# Nanobody variants against cgi121

The target is the EKC/KEOPS complex subunit cgi121 from Schizosaccharomyces pombe.

Target sequence: MILPLFPETQVHVFVYENVSNCAAIHEQLISQNPIYDYAFLDAATILYKKQVYSAIIRALEDRRDEQMKTKTIHSEVILSLSPKTEISSAFRQFSMTKKSKNIVVVKIDSKLTEEEEFERLDKLVEGNRVEFSDEELQKLIDFKVLKKNYKLDPSTLENPLASILSSIALRGYS

Starting nanobody, numbered sequentially along the chain: QWQLVESGGGLVQAGGSLRLSCTASGFTFDSYRMGWYRQTAGNEREWVALIAMSGHINYADSVKGRFTISRDNAKNTVYLQMNSLKPEDTAVYYCTARLHDKHGPTEDYWGQGTPVTVSS

Co-folded model of the target and the binder:
């Protein structure tokens, strides 16, 4: 997939449910194994496709503008999901953990087609791929976690998308 | 030989102001994004303000409107003017320099830090 604002940057997003090897993947990420160069997100924190795309766009804008706060574009995506500037808390809140069951996986700067990238990723993730869609994401979300991460109150819970996207897009600019 | 030296930290009452400085020695600024991060005791490091080579500036929401970053390339110095200080601004403030290329950041340099305490 190519984002209109970044026509030279190929992005792929995958969703897996019932993942049995998150602990093994987490160990490889800590070891900085280059085969695992993706952003691994806990699907319990992701309600919308636009939530993920907004974080990707923010990370790419920060790279373009020399404003990246983390070392890699994939770690920057994880930070960009957070409404706050605290790097470690963003990772604790949004990254896949050893205990995660469902994940969203992002590849930025891919040199592969979606099918080729999937074939590579499918060797790493022991789980069932589902469509990256709002329908599938709504089945995997934990609304208690979403409310906590974005400080949603009753008025914003009726239309959480706008509040979430504003938090991602406007952090540092408003 | 490459150094970042912070100065200007200290104890200040809430509502007060401080100006932090960070001087680089042994080279020129013009290839580096400069910035300030802070860390509270026992807690996470967070970004505060960043100024690119292009002059593009970004602030954390918690400091926007109160803090101003600027740079003087002739003096190899970056500044953080901190106004309307709050107790939650209490932290060790670190100056950073980051070399950036078209693929993203390549190398980070950090100062030793300057403590700032804001009393209520």
């Amino acid at each position: 997939m190519i984002l209109p604002l970044f026509p030279e940057t190929q992005v792929h997003v995958f969703v897996y449910e019932n993942v049995s090897n998150c602990a093994a993947i987490h160990e490889q990420l800590i070891s900085q194994n280059p085969i695992y160069d993706y952003a691994f997100l806990d699907a319990a924190t992701i309600l919308y496709k636009k939530q993920v795309y907004s974080a990707i766009i923010r990370a790419l804008e920060d790279r373009r503008d020399e404003q990246m706060k983390t070392k890699t574009i994939h770690s920057e995506v994880i930070l960009s999901l957070s409404p706050k500037t605290e790097i470690s808390s963003a990772f604790r809140q949004f990254s896949m953990t050893k205990k995660s069951k469902n994940i969203v996986v992002v590849k930025i700067d891919s040199k592969l087609t979606e099918e080729e990238e999937f074939e590579r990723l499918d060797k790493l993730v022991e789980g069932n791929r589902v469509e990256f869609s709002d329908e599938e994401l709504q089945k995997l979300i934990d609304f208690k976690v979403l409310k906590k991460n974005y400080k949603l109150d009753p008025s914003t819970l009726e239309n959480p998308l706008a509040s979430i996207l504003s938090s991602i897009a406007l952090r540092g600019y408003s | 030989q490459w150094q970042l030296v912070e100065s200007g930290g200290g104890l200040v009452q809430a509502g007060g102001s401080l100006r932090l400085s960070c001087t680089a020695s042994g080279f020129t600024f013009d290839s580096y994004r400069m910035g300030w991060y802070r860390q509270t005791a026992g807690n996470e490091r967070e970004w505060v303000a960043l100024i690119a080579m292009s002059g593009h500036i970004n602030y954390a929401d918690s400091v926007k409107g109160r803090f101003t970053i600027s740079r003087d390339n002739a003096k190899n110095t970056v500044y953080l003017q901190m106004n309307s200080l709050k107790p939650e601004d209490t932290a060790v403030y670190y100056c950073t320099a980051r070399l950036h290329d078209k693929h993203g950041p390549t190398e980070d340099y950090w100062g030793q830090g300057t403590p700032v305490t804001v009393s209520s």

All structures and binding effects described here are computed, not measured.

1. With the starting nanobody as the template, the first design changes isoleucine 57 to tyrosine in CDR2. The isoleucine only grazes the target's Gln67. Carrying this substitution, the binder is predicted to bind far worse than the template. No reliable bound arrangement emerges, so contacts cannot explain the loss. A bulky ring here may disturb the neighbouring binder residues 56 and 58, which both lie against Gln67.

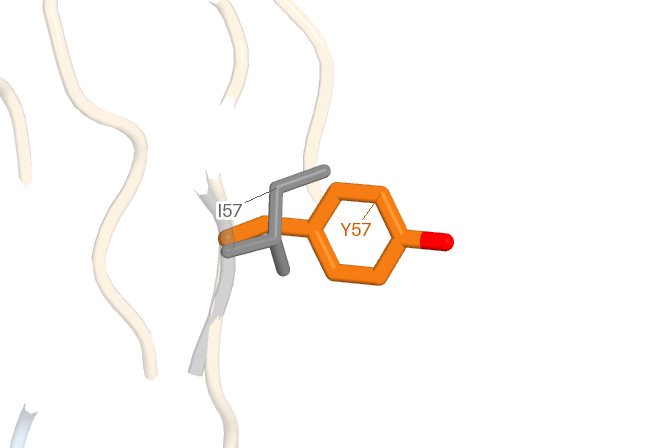
Isoleucine 57 to tyrosine, with the old binder laid onto the new pose, the old side chain gray and the new one orange; target residues, otherwise blue, are too distant to be drawn. Throughout, dashed lines are the polar contacts of just the one model drawn; the text follows the consensus of the predictions, so the two can differ.

2. This design changes tyrosine 59 to histidine, at a CDR2 position in faint contact with the target's Gly172. Here's what the substitution does to this binder: it sharply lowers predicted affinity, and the template stays. The binder can no longer be placed with confidence. Since the tyrosine has so little contact with the target, its value may lie in supporting the nanobody's own structure.

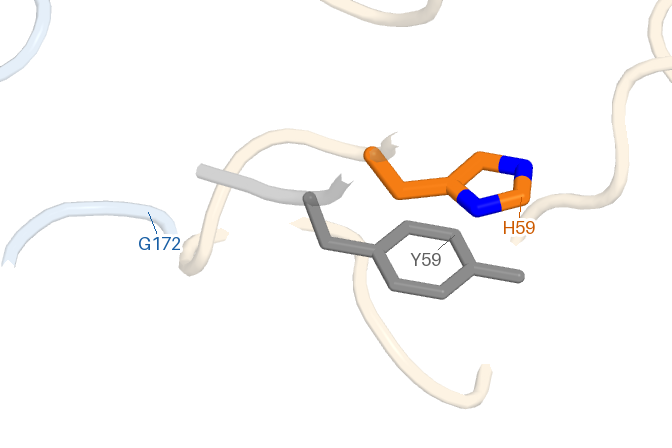
Tyrosine 59 to histidine, shown with the target's Gly172.

3. Two substitutions come together: histidine 56 to arginine in CDR2 and histidine 103 to tyrosine in CDR3. His56 rests against the target's Asp65 and Gln67 and hydrogen-bonds to Gln67 through its backbone, while His103 just brushes the target's Arg63. Our model estimates that the pair greatly boosts binding, and this design becomes the template. Arg56 keeps the histidine's contacts. Tyr103 makes a backbone hydrogen bond to Arg63 and leans on the target's Asp109. In the framework, the binder's Glu46 trades its hydrogen bond to the target's Thr85 for bonds to the backbone of Ile87 and Ser88. Arginine plausibly suits the acidic surface around Asp65, and tyrosine reaches farther than histidine, but neither can be credited alone.

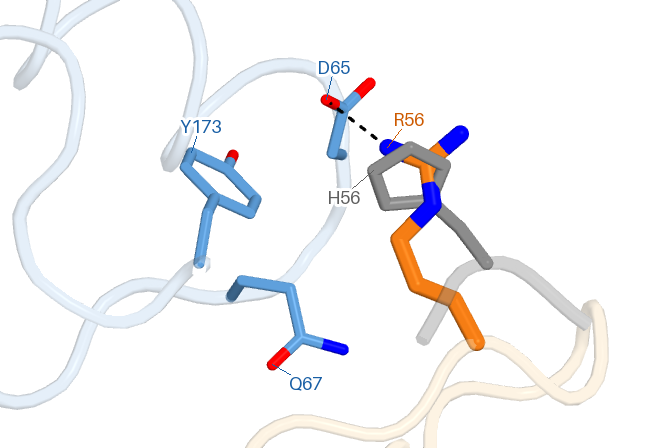
Histidine 56 to arginine, shown with the target's Asp65, Gln67 and Tyr173.

4. Next is glycine 104 to glutamine in CDR3, where the glycine lightly touches the target's Arg63 and Met68. With glutamine in place, the binder is expected to bind far worse than the template. There is no trustworthy complex to inspect. Glycine allows backbone angles that other residues resist, so the loop may need it to turn, or may lack room for a side chain.

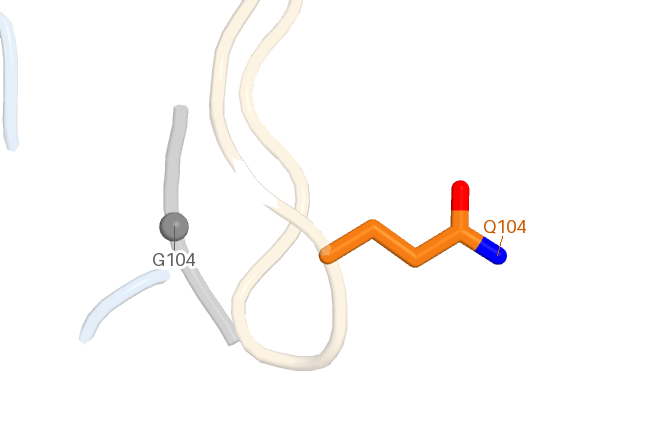
Glycine 104 to glutamine, with the old binder laid onto the new pose and no target residue near enough to draw.

5. This design changes tyrosine 103 to histidine and proline 105 to methionine, both in CDR3. The tyrosine contacts the target's Arg63 and Asp109, and the proline sits against its Met68. Here's what the pair does in the prediction: it lowers affinity steeply, so neither substitution is kept. The binding mode becomes uncertain. Replacing a rigid proline could loosen the loop, though that effect cannot be separated from the loss of the tyrosine.

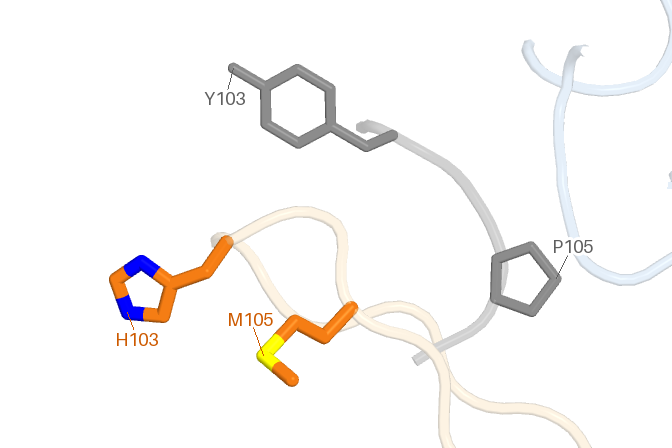
Tyrosine 103 to histidine and proline 105 to methionine, with the old binder laid onto the new pose and no target residue within drawing range.

6. Here alanine 52 to threonine in CDR2 accompanies tyrosine 103 to histidine. The alanine skims the target's Asp65, Glu66 and Gln67, while the tyrosine meets Arg63 and Asp109. Our model estimates that these substitutions greatly diminish binding, and the template stands. No dependable pose is found. A branched threonine might crowd the target's loop, but the change at 103 could also be responsible.

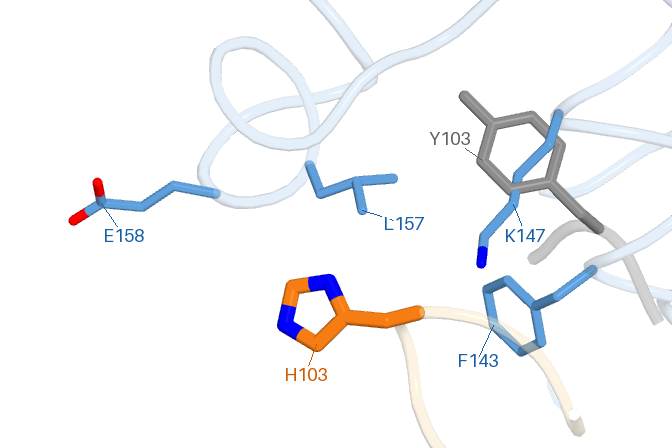
Tyrosine 103 to histidine, with the old binder laid onto the new pose and the target's Phe143, Lys147, Leu157 and Glu158 drawn.

7. Isoleucine 51 to glutamate in CDR2 is paired with tyrosine 103 to histidine. The isoleucine has no lasting contact with the target, whereas the tyrosine touches its Arg63 and Asp109. Carrying both substitutions, the binder is predicted to bind far worse than the template. Its position on the target is unresolved. Residue 51 usually points into a nanobody's core, where a charge would be costly, although this design does not isolate that effect.

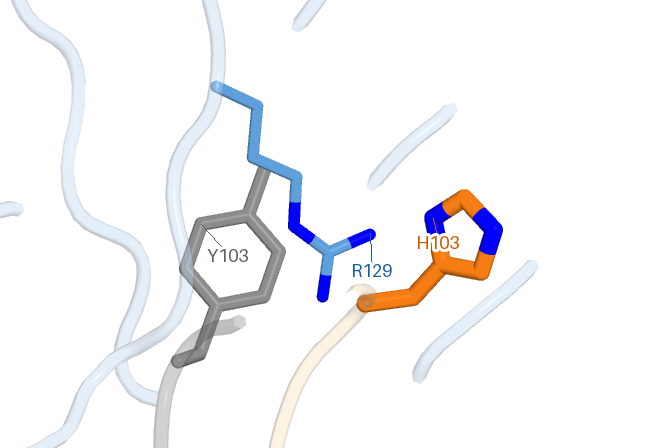
Tyrosine 103 to histidine, with the old binder laid onto the new pose and the target's Arg129 drawn.

8. This design combines arginine 98 to lysine with tyrosine 103 to histidine, both in CDR3. Arg98 hydrogen-bonds to the backbone of the target's Met68 and Thr70, and Tyr103 contacts its Arg63 and Asp109. Here's what the combination does: it cuts computed affinity heavily, and it is dropped. No convincing complex forms in the model. Lysine keeps the charge but lacks arginine's broad guanidinium group, which may be needed to bridge the backbone sites. Still, designs 5 through 8 all give up Tyr103, so their losses may share that cause.

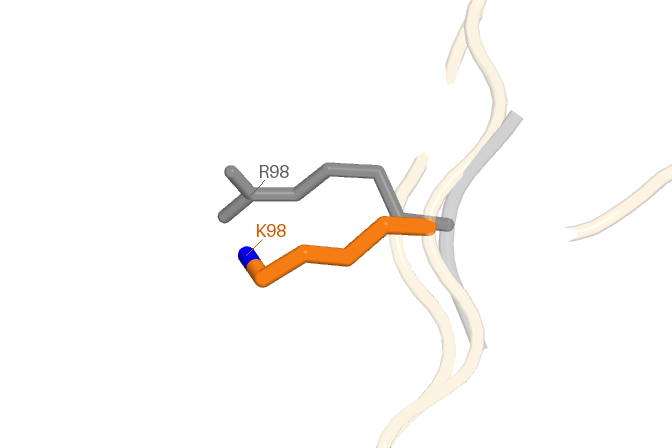
Arginine 98 to lysine, with the old binder laid onto the new pose and no target residue close enough to show.

9. A single substitution follows, asparagine 58 to aspartate in CDR2. The asparagine lies against the target's Gln67 and hydrogen-bonds to it. Our model estimates that the aspartate boosts binding, and this design becomes the template. Asp58 forms a salt bridge with the target's Lys69, and the binder's Arg56 gains one with the target's Asp62. The binder's Ala52 settles against Gln67, and its Leu50 exchanges packing on that residue for a backbone hydrogen bond. The new charge pairs probably outweigh the cost of having Asp58 near the similarly charged Asp62.

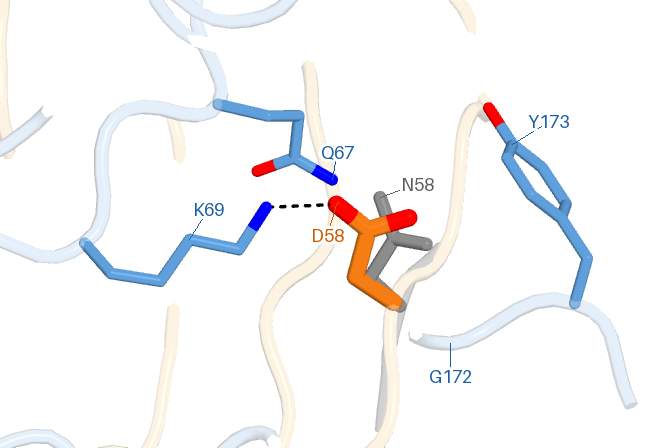
Asparagine 58 to aspartate, shown with the target's Gln67, Lys69, Gly172 and Tyr173.

10. This design changes arginine 33 to valine in CDR1 and lysine 102 to aspartate in CDR3. Arg33 hydrogen-bonds to the backbone of the target's Met68, and Lys102 uses its own backbone to bond with the target's Arg63. With these substitutions, the binder is expected to bind far worse than the template. The model cannot settle on a bound structure. Valine's side chain cannot replace the arginine's hydrogen bond, which is a plausible cause, but the charge reversal at 102 may also matter.

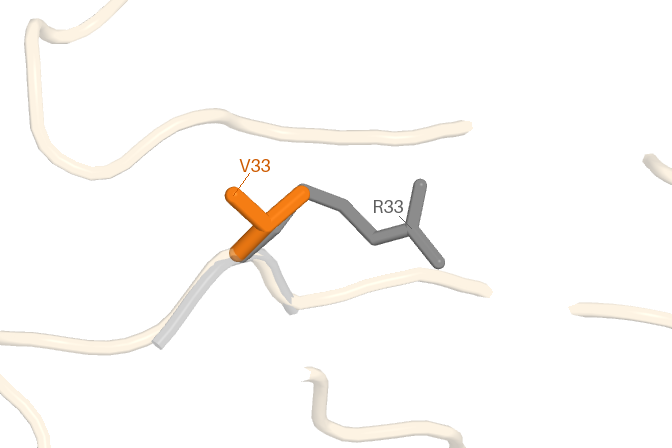
Arginine 33 to valine, with the old binder laid onto the new pose and no target residue near enough to draw.

11. Methionine 53 to arginine in CDR2 comes with proline 105 to glutamine in CDR3. The methionine rests on the target's Glu66 and the proline on its Met68. Here's what the pair does to this binder: it lowers predicted affinity, leaving the template unchanged. Arg53 makes a salt bridge and a backbone hydrogen bond with Glu66, but Gln105 has no stable hold on the target. Ala52's contact and Leu50's hydrogen bond with the target's Gln67 also disappear. Losing the proline may cost more than the new charge pair returns.

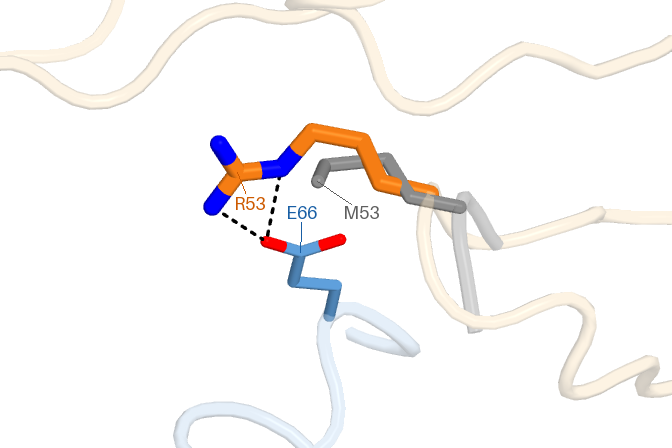
Methionine 53 to arginine, shown with the target's Glu66.

12. This design changes methionine 53 to lysine in CDR2 and histidine 100 to tyrosine in CDR3. Both old residues lie against the target's Glu66, and the histidine also touches its Met68. Our model estimates that the pair improves binding, and this design becomes the template. Lys53 forms a salt bridge with Glu66. Tyr100 keeps the histidine's packing and adds a hydrogen bond to the backbone of Met68. Either could help, although design 11 suggests that a salt bridge from position 53 does not guarantee a gain.

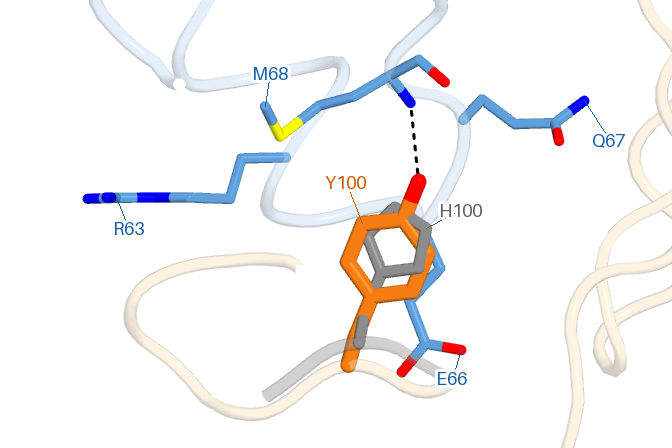
Histidine 100 to tyrosine, shown with the target's Arg63, Glu66, Gln67 and Met68.

13. Next come arginine 56 to leucine in CDR2 and tyrosine 103 to aspartate in CDR3. Arg56 now forms salt bridges with the target's Asp62 and Asp65 and contacts Gln67, while Tyr103 meets the target's Arg63 and Asp109. Carrying both substitutions, the binder is predicted to bind slightly worse than the template, so they are not kept. Leu56 loses the salt bridges but retains contact with Asp65 and the backbone hydrogen bond to Gln67. Asp103 only grazes Arg63. The penalty is smaller than these losses suggest, perhaps because the contacts added in designs 9 and 12 help hold the pose.

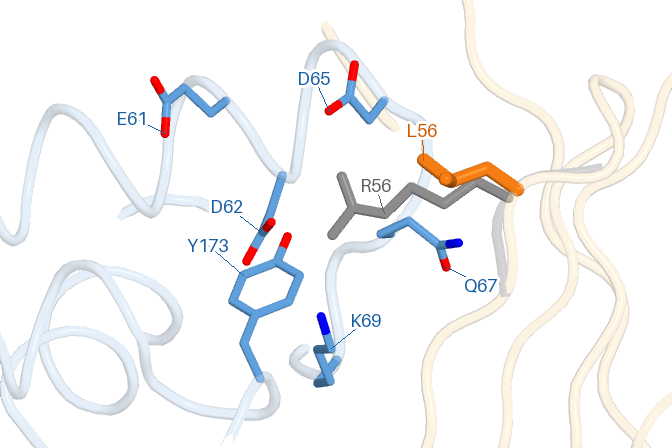
Arginine 56 to leucine, shown with the target's Glu61, Asp62, Asp65, Gln67, Lys69 and Tyr173.

14. This design changes isoleucine 51 to glycine in CDR2 and tyrosine 100 to lysine in CDR3. The isoleucine makes only glancing contact with the target's Gln67, while the tyrosine lies across its Glu66 and Met68 and bonds to the Met68 backbone. Here's what these substitutions do: they greatly lower modelled affinity, and the template stays. Gly51 still grazes Gln67, and Lys100 touches Glu66 but lets go of Met68. The binder's Lys102 also loses its hydrogen bond to the target's Arg63. Both the missing ring and a less well supported CDR2 are plausible causes.

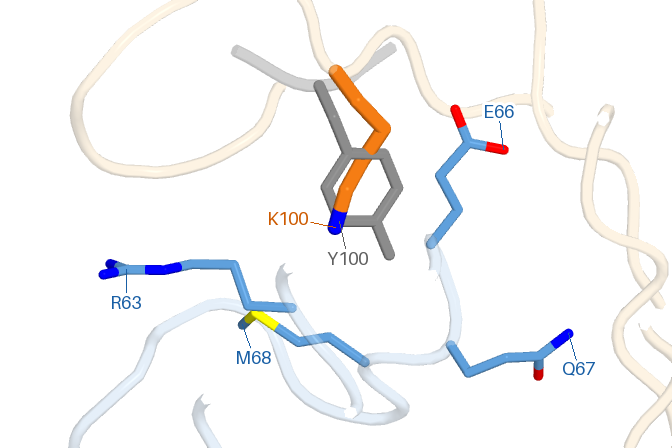
Tyrosine 100 to lysine, shown with the target's Arg63, Glu66, Gln67 and Met68.

The best variant overall is design 12, which differs from the start by Lys53, Arg56, Asp58, Tyr100 and Tyr103. Its interface is modelled with confidence, and it is predicted to bind far better than the starting nanobody.

Its sequence: QWQLVESGGGLVQAGGSLRLSCTASGFTFDSYRMGWYRQTAGNEREWVALIAKSGRIDYADSVKGRFTISRDNAKNTVYLQMNSLKPEDTAVYYCTARLYDKYGPTEDYWGQGTPVTVSS

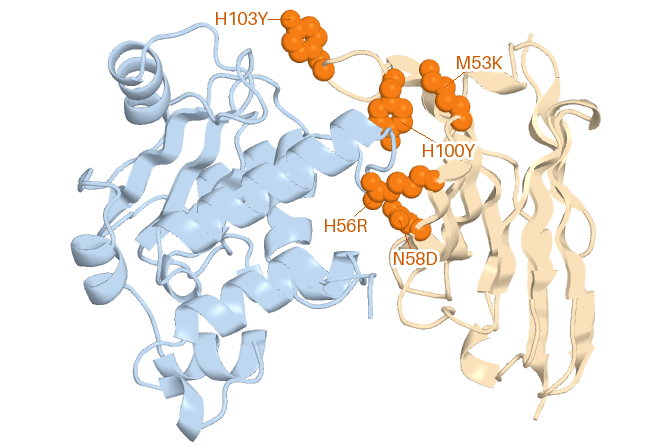
The whole final complex, with the target pale blue, the binder pale orange and the side chains that differ from the start as orange spheres.

The predictions favor a binder that grips the backbone of the target's loop from Glu66 to Thr70. The binder's Arg33, Tyr37, Arg98 and Tyr100 do this with long or aromatic side chains that can donate hydrogen bonds. Nearby, the predictions favor a CDR2 that complements the target's charges: aspartate at 58 for Lys69, arginine at 56 for Asp62 and Asp65, and lysine at 53 for Glu66. Of these, only the benefit of Asp58 is shown by a single substitution.

In CDR3, the favored designs have tyrosine at 103 against the target's Arg63 and Asp109, glycine at 104, and proline at 105 against its Met68. The binder's framework residues Glu46, Trp47 and Asp61 cover the target's stretch from Thr85 to Ser88, though no design tests them.

The predictions argue most directly against tyrosine at binder position 57, histidine at 59 and glutamine at 104. On the weaker evidence of paired substitutions, they also discourage replacing the binder's Arg33, Ile51, Ala52, Arg98 or Pro105, or giving up the tyrosines at 100 and 103. Several of these positions have little contact with the target, so the predictions favor preserving the residues that probably shape the loops as well as those that meet cgi121.